Fitting an antibody to a stress responsive protein

How does an antibody grip a surface where charged and greasy side chains sit side by side? The target, a stress responsive protein, presents a largely helical site that mixes lysines and carboxylates with aromatic rings. Covering a ring is generally favorable, but covering a charge strips away water that a polar partner must replace.

The target sequence is: MIKHIVFFKLEDNSEANKKFIQDKIMSMKGKIEYLKHIEVGINFSPEERAFDLALITDFESKEDLAAYAINPIHVEIVNYLKSVNTLTKVVDYEY

The starting antibody Fv is: VH: QITLKESGPTLVKPTQTLTLTCTVSGFSLTTEYVHWIRQPPGKALEWLGVIYNDDWKGYNAAFMSRLTITKDNSKNQVVLTMNNMDPVDTATYYCARFYKFIMSFDYWGQGTLVTVSS VL: DIQMTQSPSSLSASVGDRVTITCKASQDILSFLAWYQQKPGKAPKLLIYDASTRATGVPDRFSGSGYGTDFTFTISSLQPEDIATYFCQQYGTLKLTFGQGTKLEIK

The predicted pose of the binder on its target:
């Protein structure tokens, strides 16, 4: 199994805007067959080093993760996120 | 069997406070969220705001100073309060469900016309 | 704020006509656009979401297209029951905005 984790820092980090963006990312749920799990968390920590949102996804293989990267539904969400985030960090690992 | 229904006064005097209640059925207010929208006679719809929880509210900046939205998840109710009503606030007020799977308003209440006049 | 400009503001057509309505967004909204039908005295009804996807139960004579800033709504063959106001709505940002509407009348 592959875990793909992404952290986002948002230009507008108001609570209502974080919720709206969470829902937009979660709108992919059930639309991409090989996306086995999708979860978006909203950070509650006040620390300066904290990010605003965490995306957590599962795939059965590295090939499926690569297919996800170019999936049109995911690409539209990525293009949206580029317009609203200021920093993105990624961790991919096997488990 | 998803339904939304607005209830409250249909006539309000200038300077008074409007309170409208949206009562919903067929979905949970903890997973899908209700927005308030109004339509002045013969004009475009105006988005007013949304409540996710007590700390997470999104309001249209044009109304923010006099608008409050609250909800009671156990009563299936979302309440709009708008202070200092003026004749230009005469409109049909709708509550609508924003369905996150499609990111659109898939169910609307029938609306309630609120007239603001002396 | 993202402004939505609809054209035309009103339109008169005959049964069987092809009807086209446009929306222009003031900034790029990708495909995050919905179309609604509002019959006189009634609540709006969702017709199209994601610019081109018909909502459940919507007849196939209704269609939408476009991407970015320019969007088109089409009724391929106008029916008597299609008399209504039609409007677009963007959901690219939380402050949701609506087109001013196009009032469609039957000649």
């Amino acid at each position: 199994m592959i875990k793909h984790i992404v952290f986002f820092k948002l230009e507008d980090n108001s609570e209502a805007n974080k919720k709206f963006i969470q829902d937009k990312i979660m709108s992919m749920k059930g639309k991409i067959e090989y996306l086995k799990h999708i979860e978006v968390g909203i950070n509650f920590s006040p620390e300066e080093r904290a990010f605003d949102l965490a995306l957590i996804t599962d795939f059965e293989s590295k090939e499926d993760l690569a297919a996800y990267a170019i999936n049109p539904i995911h690409v539209e969400i990525v293009n949206y996120l580029k317009s609203v985030n200021t920093l993105t960090k990624v961790v991919d690992y096997e488990y | 069997q998803i339904t939304l229904k607005e209830s409250g006064p249909t006539l309000v005097k200038p300077t008074q406070t409007l309170t409208l209640t949206c009562t919903v059925s067929g979905f949970s207010l903890t997973t899908e969220y209700v927005h308030w929208i109004r339509q002045p006679p013969g004009k475009a719809l105006e988005w007013l705001g949304v409540i996710y929880n007590d700390d997470w509210k999104g309001y249209n900046a044009a109304f923010m100073s006099r608008l409050t939205i609250t909800k009671d998840n156990s009563k299936n109710q979302v309440v709009l309060t708008m202070n200092n009503m003026d004749p230009v606030d005469t409109a049909t007020y709708y509550c609508a469900r924003f369905y996150k799977f499609i990111m659109s308003f898939d169910y609307w209440g029938q609306g309630t016309l609120v007239t603001v006049s002396s | 704020d993202i402004q939505m400009t609809q054209s035309p503001s009103s339109l008169s057509a005959s049964v069987g006509d092809r009807v086209t309505i446009t929306c222009k967004a003031s900034q790029d909204i990708l495909s995050f656009l919905a179309w609604y039908q509002q019959k006189p005295g009634k609540a709006p009804k969702l017709l199209i979401y994601d610019a081109s996807t018909r909502a459940t139960g919507v007849p196939d004579r209704f269609s939408g297209s476009g991407y970015g800033t320019d969007f088109t709504f089409t009724i391929s063959s106008l029916q008597p029951e299609d008399i209504a106001t039609y409007f677009c709505q963007q959901y690219g940002t939380l402050k949701l905005t609506f087109g001013q509407g196009t009032k469609l009348e039957i000649k």

The prefixes H: and L: mark the binder's heavy and light chains, each numbered sequentially, and target residues have no prefix. Every structure and outcome here is computed, so each verdict comes from a model and not from an assay. Replacements are made in the working design, the best so far, which at first is the starting Fv.

How does H:G58S stack up against the working design on binding?

Prediction: Behind it. H:Gly58 in CDR-H2 only grazes Ala16, and with serine there the binder cannot be placed confidently. The position may have little room for a side chain.

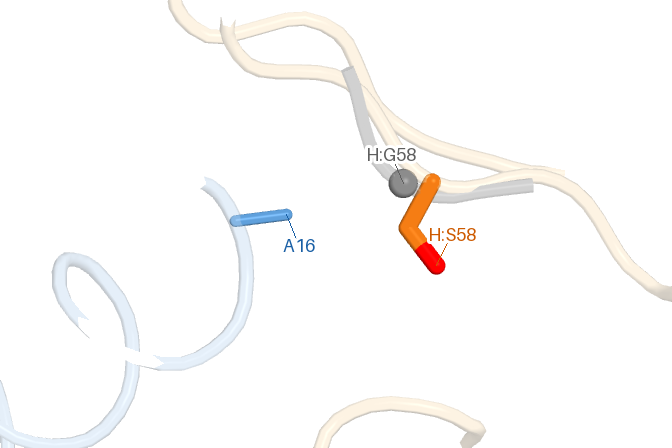
H:G58S near target Ala16, with the old side chain gray, the new one orange and target residues blue. Here and below, any dashes link polar atoms that lie close in one sampled model; the description keeps to bonds found in a majority of the models.

What does L:Y91M do to recognition of the target?

Prediction: It looks essentially the same. This CDR-L3 residue hydrogen bonds to Lys24 through its backbone, as methionine also does, so the ring seems dispensable. Elsewhere, H:Phe101 stops resting on Lys31. The working design keeps its tyrosine.

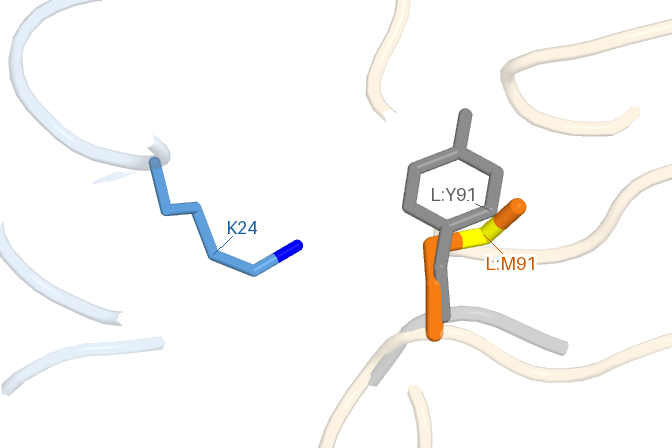
L:Y91M beside target Lys24.

Would a design with L:S31Y and L:F32Y outcompete the working design?

Prediction: No, plausibly it would lose. In CDR-L1, L:Ser31 hydrogen bonds to Glu76 through backbone and side chain, while L:Phe32 lies against Lys24, Glu76 and Tyr80. The two tyrosines yield no reliable pose. Crowding is possible, but neither can be blamed alone.

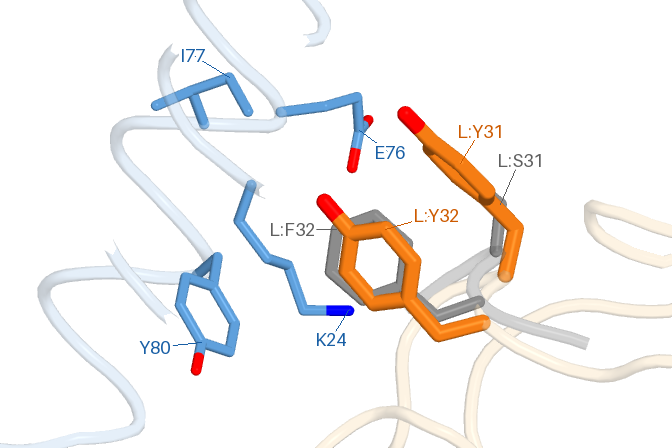
L:S31Y and L:F32Y with target Lys24, Glu76, Ile77 and Tyr80.

Where does H:M103W stand against the working design?

Prediction: Far behind. H:Met103 in CDR-H3 nestles against Phe20, Asp23 and Lys24, and tryptophan leaves the complex uncertain. A flexible methionine can probably follow contours that a broad, rigid indole cannot.

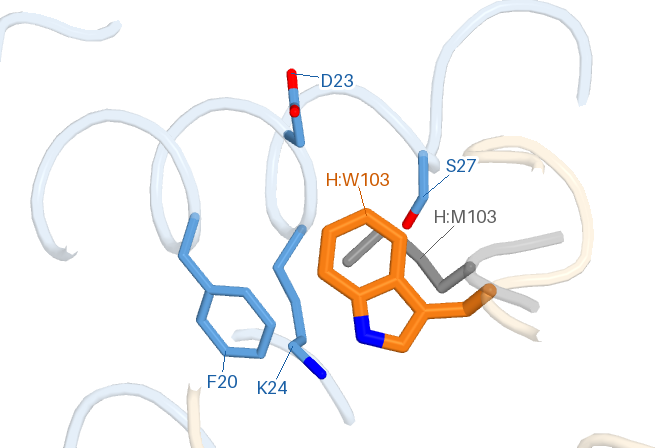
H:M103W with target Phe20, Asp23, Lys24 and Ser27.

Can you work out the effect of H:G58I on recognition?

Prediction: It suffers badly. Isoleucine, like serine, gives no trustworthy pose where glycine brushed Ala16. The larger residue fares worse, suggesting tight space, though the loop may also need glycine's backbone freedom.

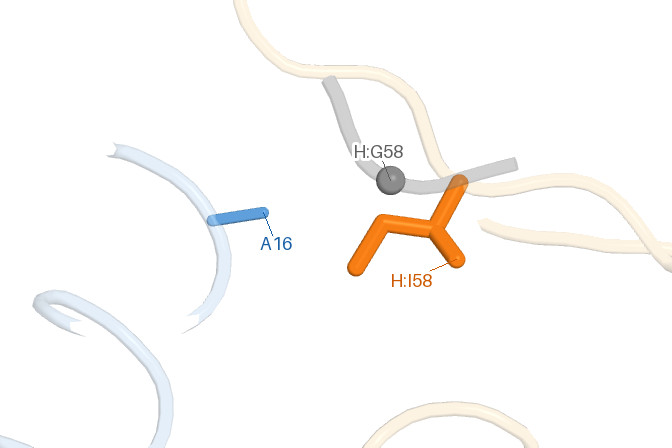
H:G58I near target Ala16.

Would H:W56V together with H:K100W beat the working design to the target?

Prediction: Yes, plausibly by a wide margin. In CDR-H2, H:Trp56 touches Glu15 and Ile42, whereas valine meets Glu15, Ala16 and Lys19. In CDR-H3, H:Lys100 touches only Asp23, whereas tryptophan also covers Met26, Ser27 and Lys29. H:Tyr33 trades its packing against Lys19 for a hydrogen bond to Asp23, and H:Asp54 gains a salt bridge to Lys19.

The indole may bury more surface while valine lets its loop settle, but their shares cannot be separated. Both enter the working design.

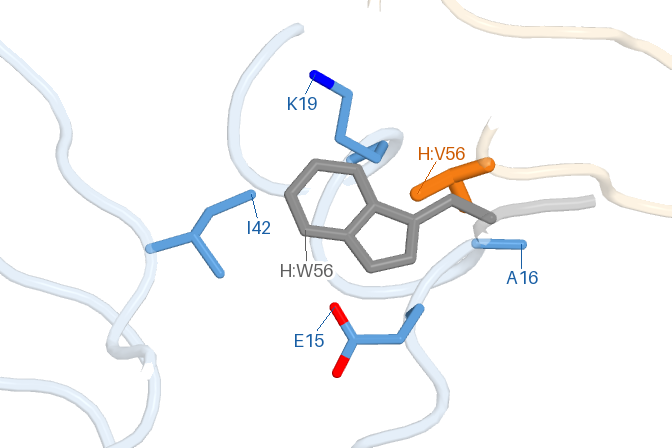
H:W56V with target Glu15, Ala16, Lys19 and Ile42.

How does L:L30F compare with this new working design?

Prediction: Ahead of it. L:Leu30 in CDR-L1 contacts Glu76, Asn79 and Tyr80. Phenylalanine keeps these and reaches Ser83, presumably because its ring spans more of the helix. It is carried forward.

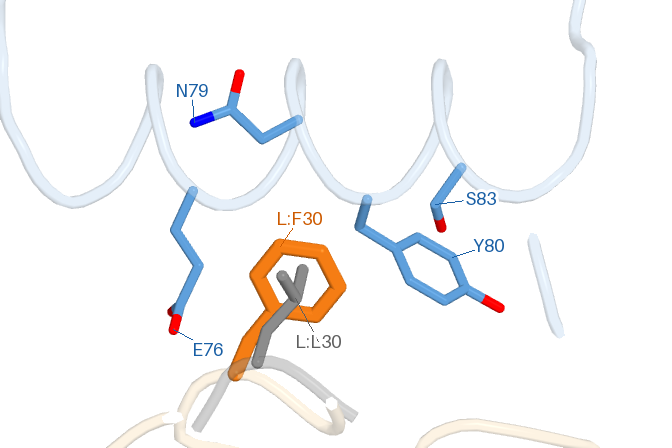
L:L30F with target Glu76, Asn79, Tyr80 and Ser83.

What happens to recognition with L:F30V?

Prediction: It suffers greatly. Of the ring's partners, valine retains only Asn79. L:Ser31 loses its backbone bond to Glu76, H:Met103 leaves Phe20, and L:Asp50 comes close to the like charge of Glu76. A new hydrogen bond from L:Tyr67 to Asn79 apparently cannot compensate.

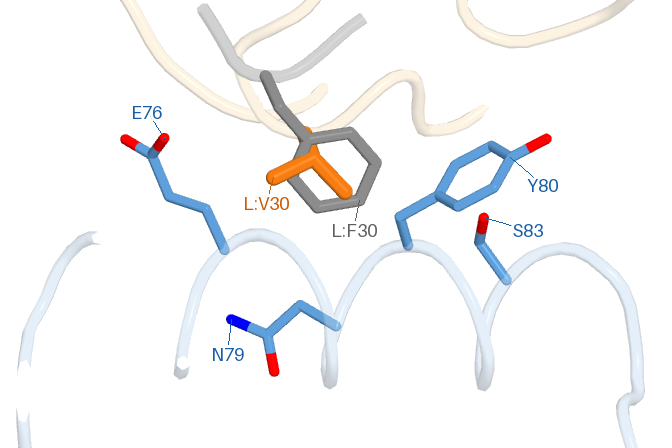
L:F30V with target Glu76, Asn79, Tyr80 and Ser83.

Would H:Y52D outcompete the working design?

Prediction: No, plausibly it would lose heavily. H:Tyr52 in CDR-H2 rests on Ala16 and Lys19. Aspartate adds a salt bridge to Lys19 but gives up Ala16, while H:Trp100 loses Asp23 and L:Phe30 loses Ser83. The charge pair seems a poor exchange for the ring's packing.

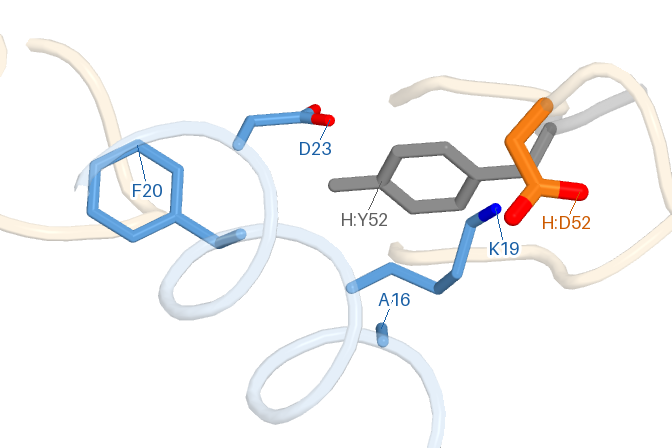
H:Y52D with target Ala16, Lys19, Phe20 and Asp23.

How does L:T93L measure up on binding?

Prediction: Roughly level with the working design. L:Thr93 in CDR-L3 skims Phe20, and leucine skims Phe20 and Val84, probably too lightly for its extra nonpolar surface to matter. Threonine stays.

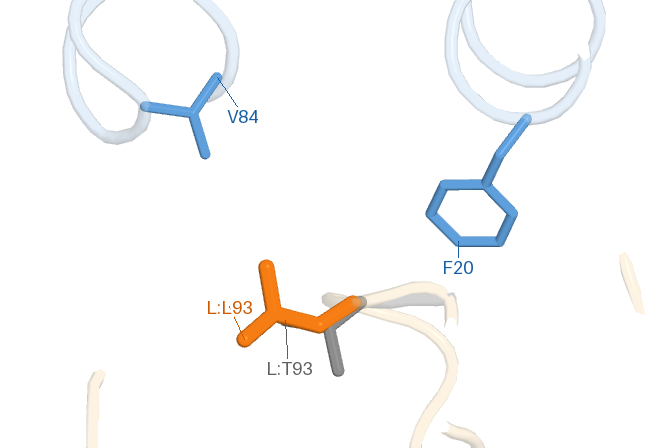
L:T93L near target Phe20 and Val84.

How might H:F101E affect recognition?

Prediction: It looks essentially unchanged. Glutamate loses this CDR-H3 ring's packing against Lys31 but preserves the backbone hydrogen bond to it. No salt bridge appears, despite the opposite charges. Phenylalanine stays.

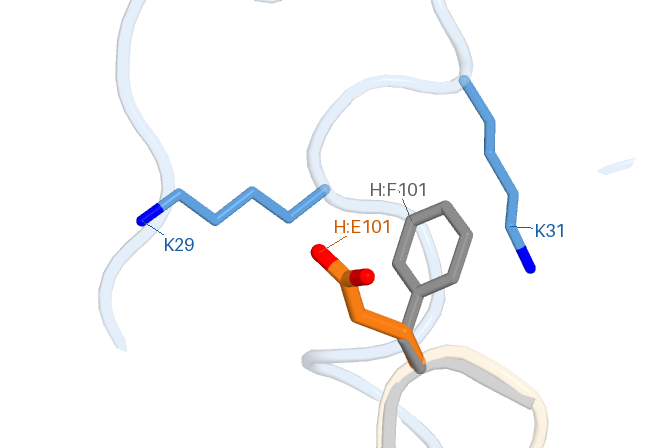
H:F101E with target Lys29 and Lys31.

Would H:Y52Q win the target from the working design?

Prediction: No, it would likely lose by a long way. Glutamine touches Lys19 but not Ala16. Since a neutral replacement fails as aspartate does, the missing ring is a likelier cause than charge.

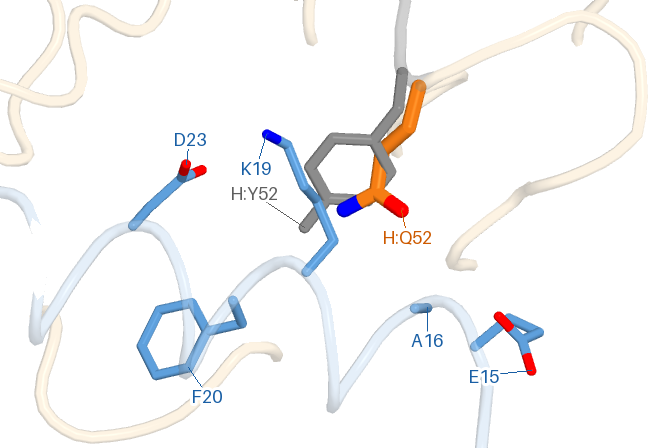
H:Y52Q with target Glu15, Ala16, Lys19, Phe20 and Asp23.

How does the pairing of H:N53Q and L:F30T stack up?

Prediction: Behind the working design. H:Asn53 in CDR-H2 hardly reaches Lys19, and glutamine holds no lasting contact. L:Thr30 keeps Asn79 and Tyr80 but drops Glu76 and Ser83. As with valine, L:Asp50 nears Glu76, L:Ser31 loses its backbone bond and H:Met103 leaves Phe20. That echo points to the lost ring, without isolating it.

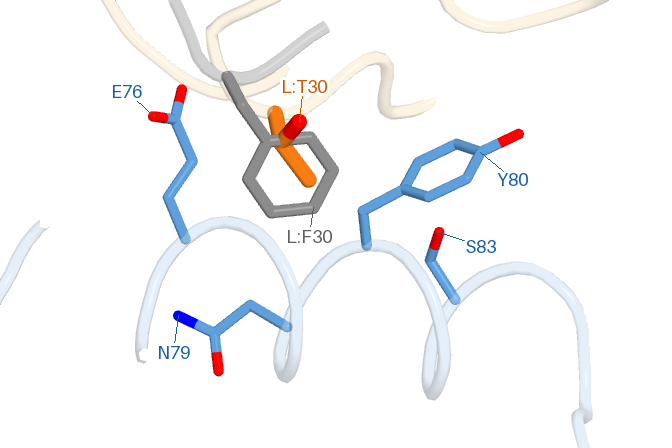
L:F30T with target Glu76, Asn79, Tyr80 and Ser83.

What do H:D54Y and H:F101W together mean for recognition?

Prediction: It suffers. H:Tyr54 forfeits the aspartate's salt bridge to Lys19 and finds no stable partner. H:Trp101 keeps the Lys31 contacts and adds a hydrogen bond to the Lys29 backbone. Meanwhile H:Tyr33 loses its bond to Asp23, and H:Val56 leaves Lys19. The disruption around Lys19 may be responsible, though the replacements are not tested apart.

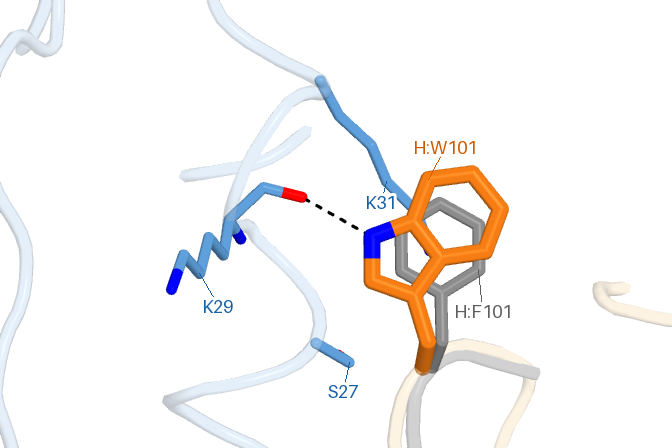
H:F101W with target Ser27, Lys29 and Lys31.

Would L:F32Y with L:G92W outcompete the working design?

Prediction: No, plausibly it would lose. L:Tyr32 keeps Lys24 and Glu76 but loses Tyr80. In CDR-L3, L:Trp92 swaps glycine's backbone bond to Tyr80 for one to Lys24, and leans on Asn79 and Tyr80. L:Phe30 loses Tyr80 and Ser83, and L:Ser31 its backbone bond to Glu76. The added bulk may displace CDR-L1.

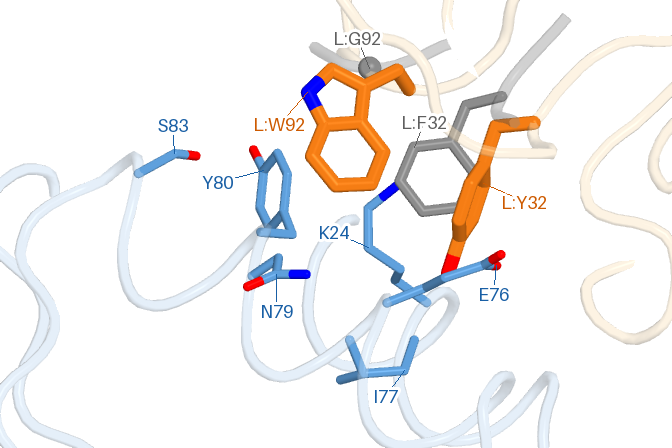
L:F32Y and L:G92W with target Lys24, Glu76, Asn79, Tyr80 and Ser83.

Where does H:F101D rank beside the working design?

Prediction: Roughly level, so it is not adopted. Aspartate gives up packing against Lys31 but keeps the backbone bond, and H:Tyr52 gains a hydrogen bond to the Ala16 backbone. As with glutamate, the main chain appears to do this position's work.

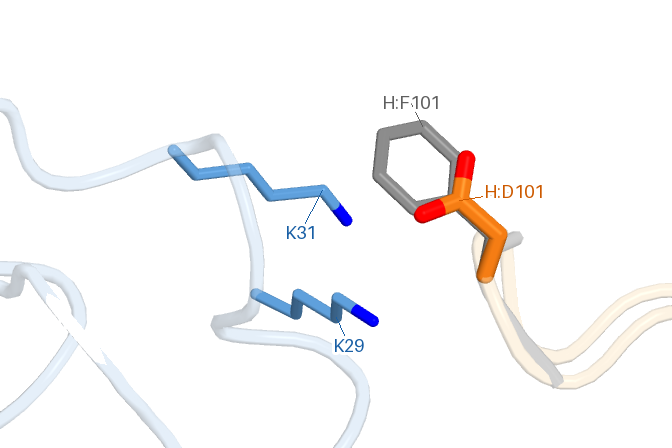
H:F101D with target Lys29 and Lys31.

Can you anticipate how L:Y91N affects recognition?

Prediction: It improves. Asparagine keeps tyrosine's backbone bond to Lys24 and adds a hydrogen bond from its side chain. An amide oxygen suits a lysine's ammonium group, which may explain a gain that methionine does not deliver. The replacement is kept.

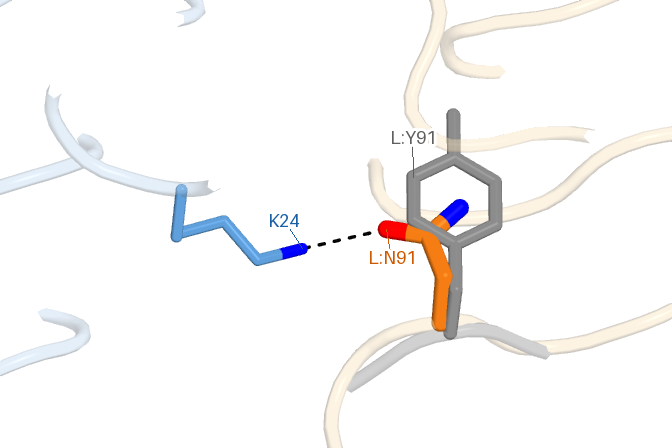
L:Y91N beside target Lys24.

The best design overall combines H:W56V, H:K100W, L:L30F and L:Y91N. It is predicted to bind far better than the start, with a confidently modelled interface.

Its sequence is: VH: QITLKESGPTLVKPTQTLTLTCTVSGFSLTTEYVHWIRQPPGKALEWLGVIYNDDVKGYNAAFMSRLTITKDNSKNQVVLTMNNMDPVDTATYYCARFYWFIMSFDYWGQGTLVTVSS VL: DIQMTQSPSSLSASVGDRVTITCKASQDIFSFLAWYQQKPGKAPKLLIYDASTRATGVPDRFSGSGYGTDFTFTISSLQPEDIATYFCQQNGTLKLTFGQGTKLEIK

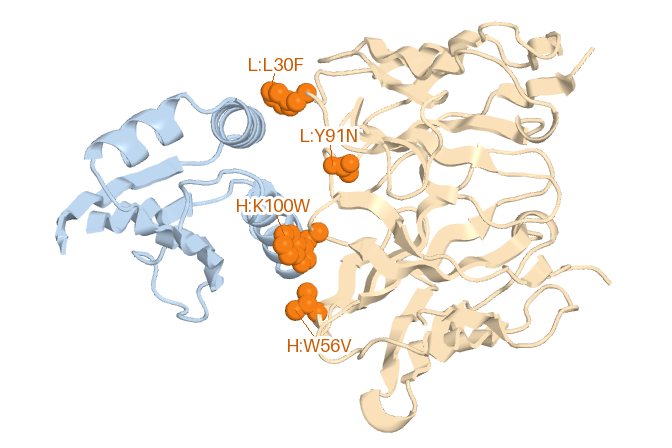
The whole final complex, with the target pale blue, the binder pale orange and side chains that differ from the start as orange spheres.

What, then, does this target want? The predictions favor aromatic cover for its helices: L:Phe30 along Glu76, Asn79, Tyr80 and Ser83, and H:Tyr52 against Lys19. They also favor the pairing of broad H:Trp100, near Met26 and Ser27, with compact H:Val56, near Ala16. Flexible H:Met103 suits the space by Phe20.

Target charges meet polar partners in the favored design: Lys24 has L:Asn91, Lys19 has H:Asp54, Asp23 has H:Tyr33, Glu76 has L:Ser31 and Lys31 has L:Asp50. There is some latitude at H:Phe101 and L:Thr93. The predictions discourage giving H:Gly58 a side chain, enlarging H:Met103 to tryptophan, or shrinking the rings of L:Phe30 and H:Tyr52, even for a salt bridge. Extra bulk at L:Ser31, L:Phe32, L:Gly92 and H:Asp54 also looks unwelcome, though that evidence comes only from paired replacements.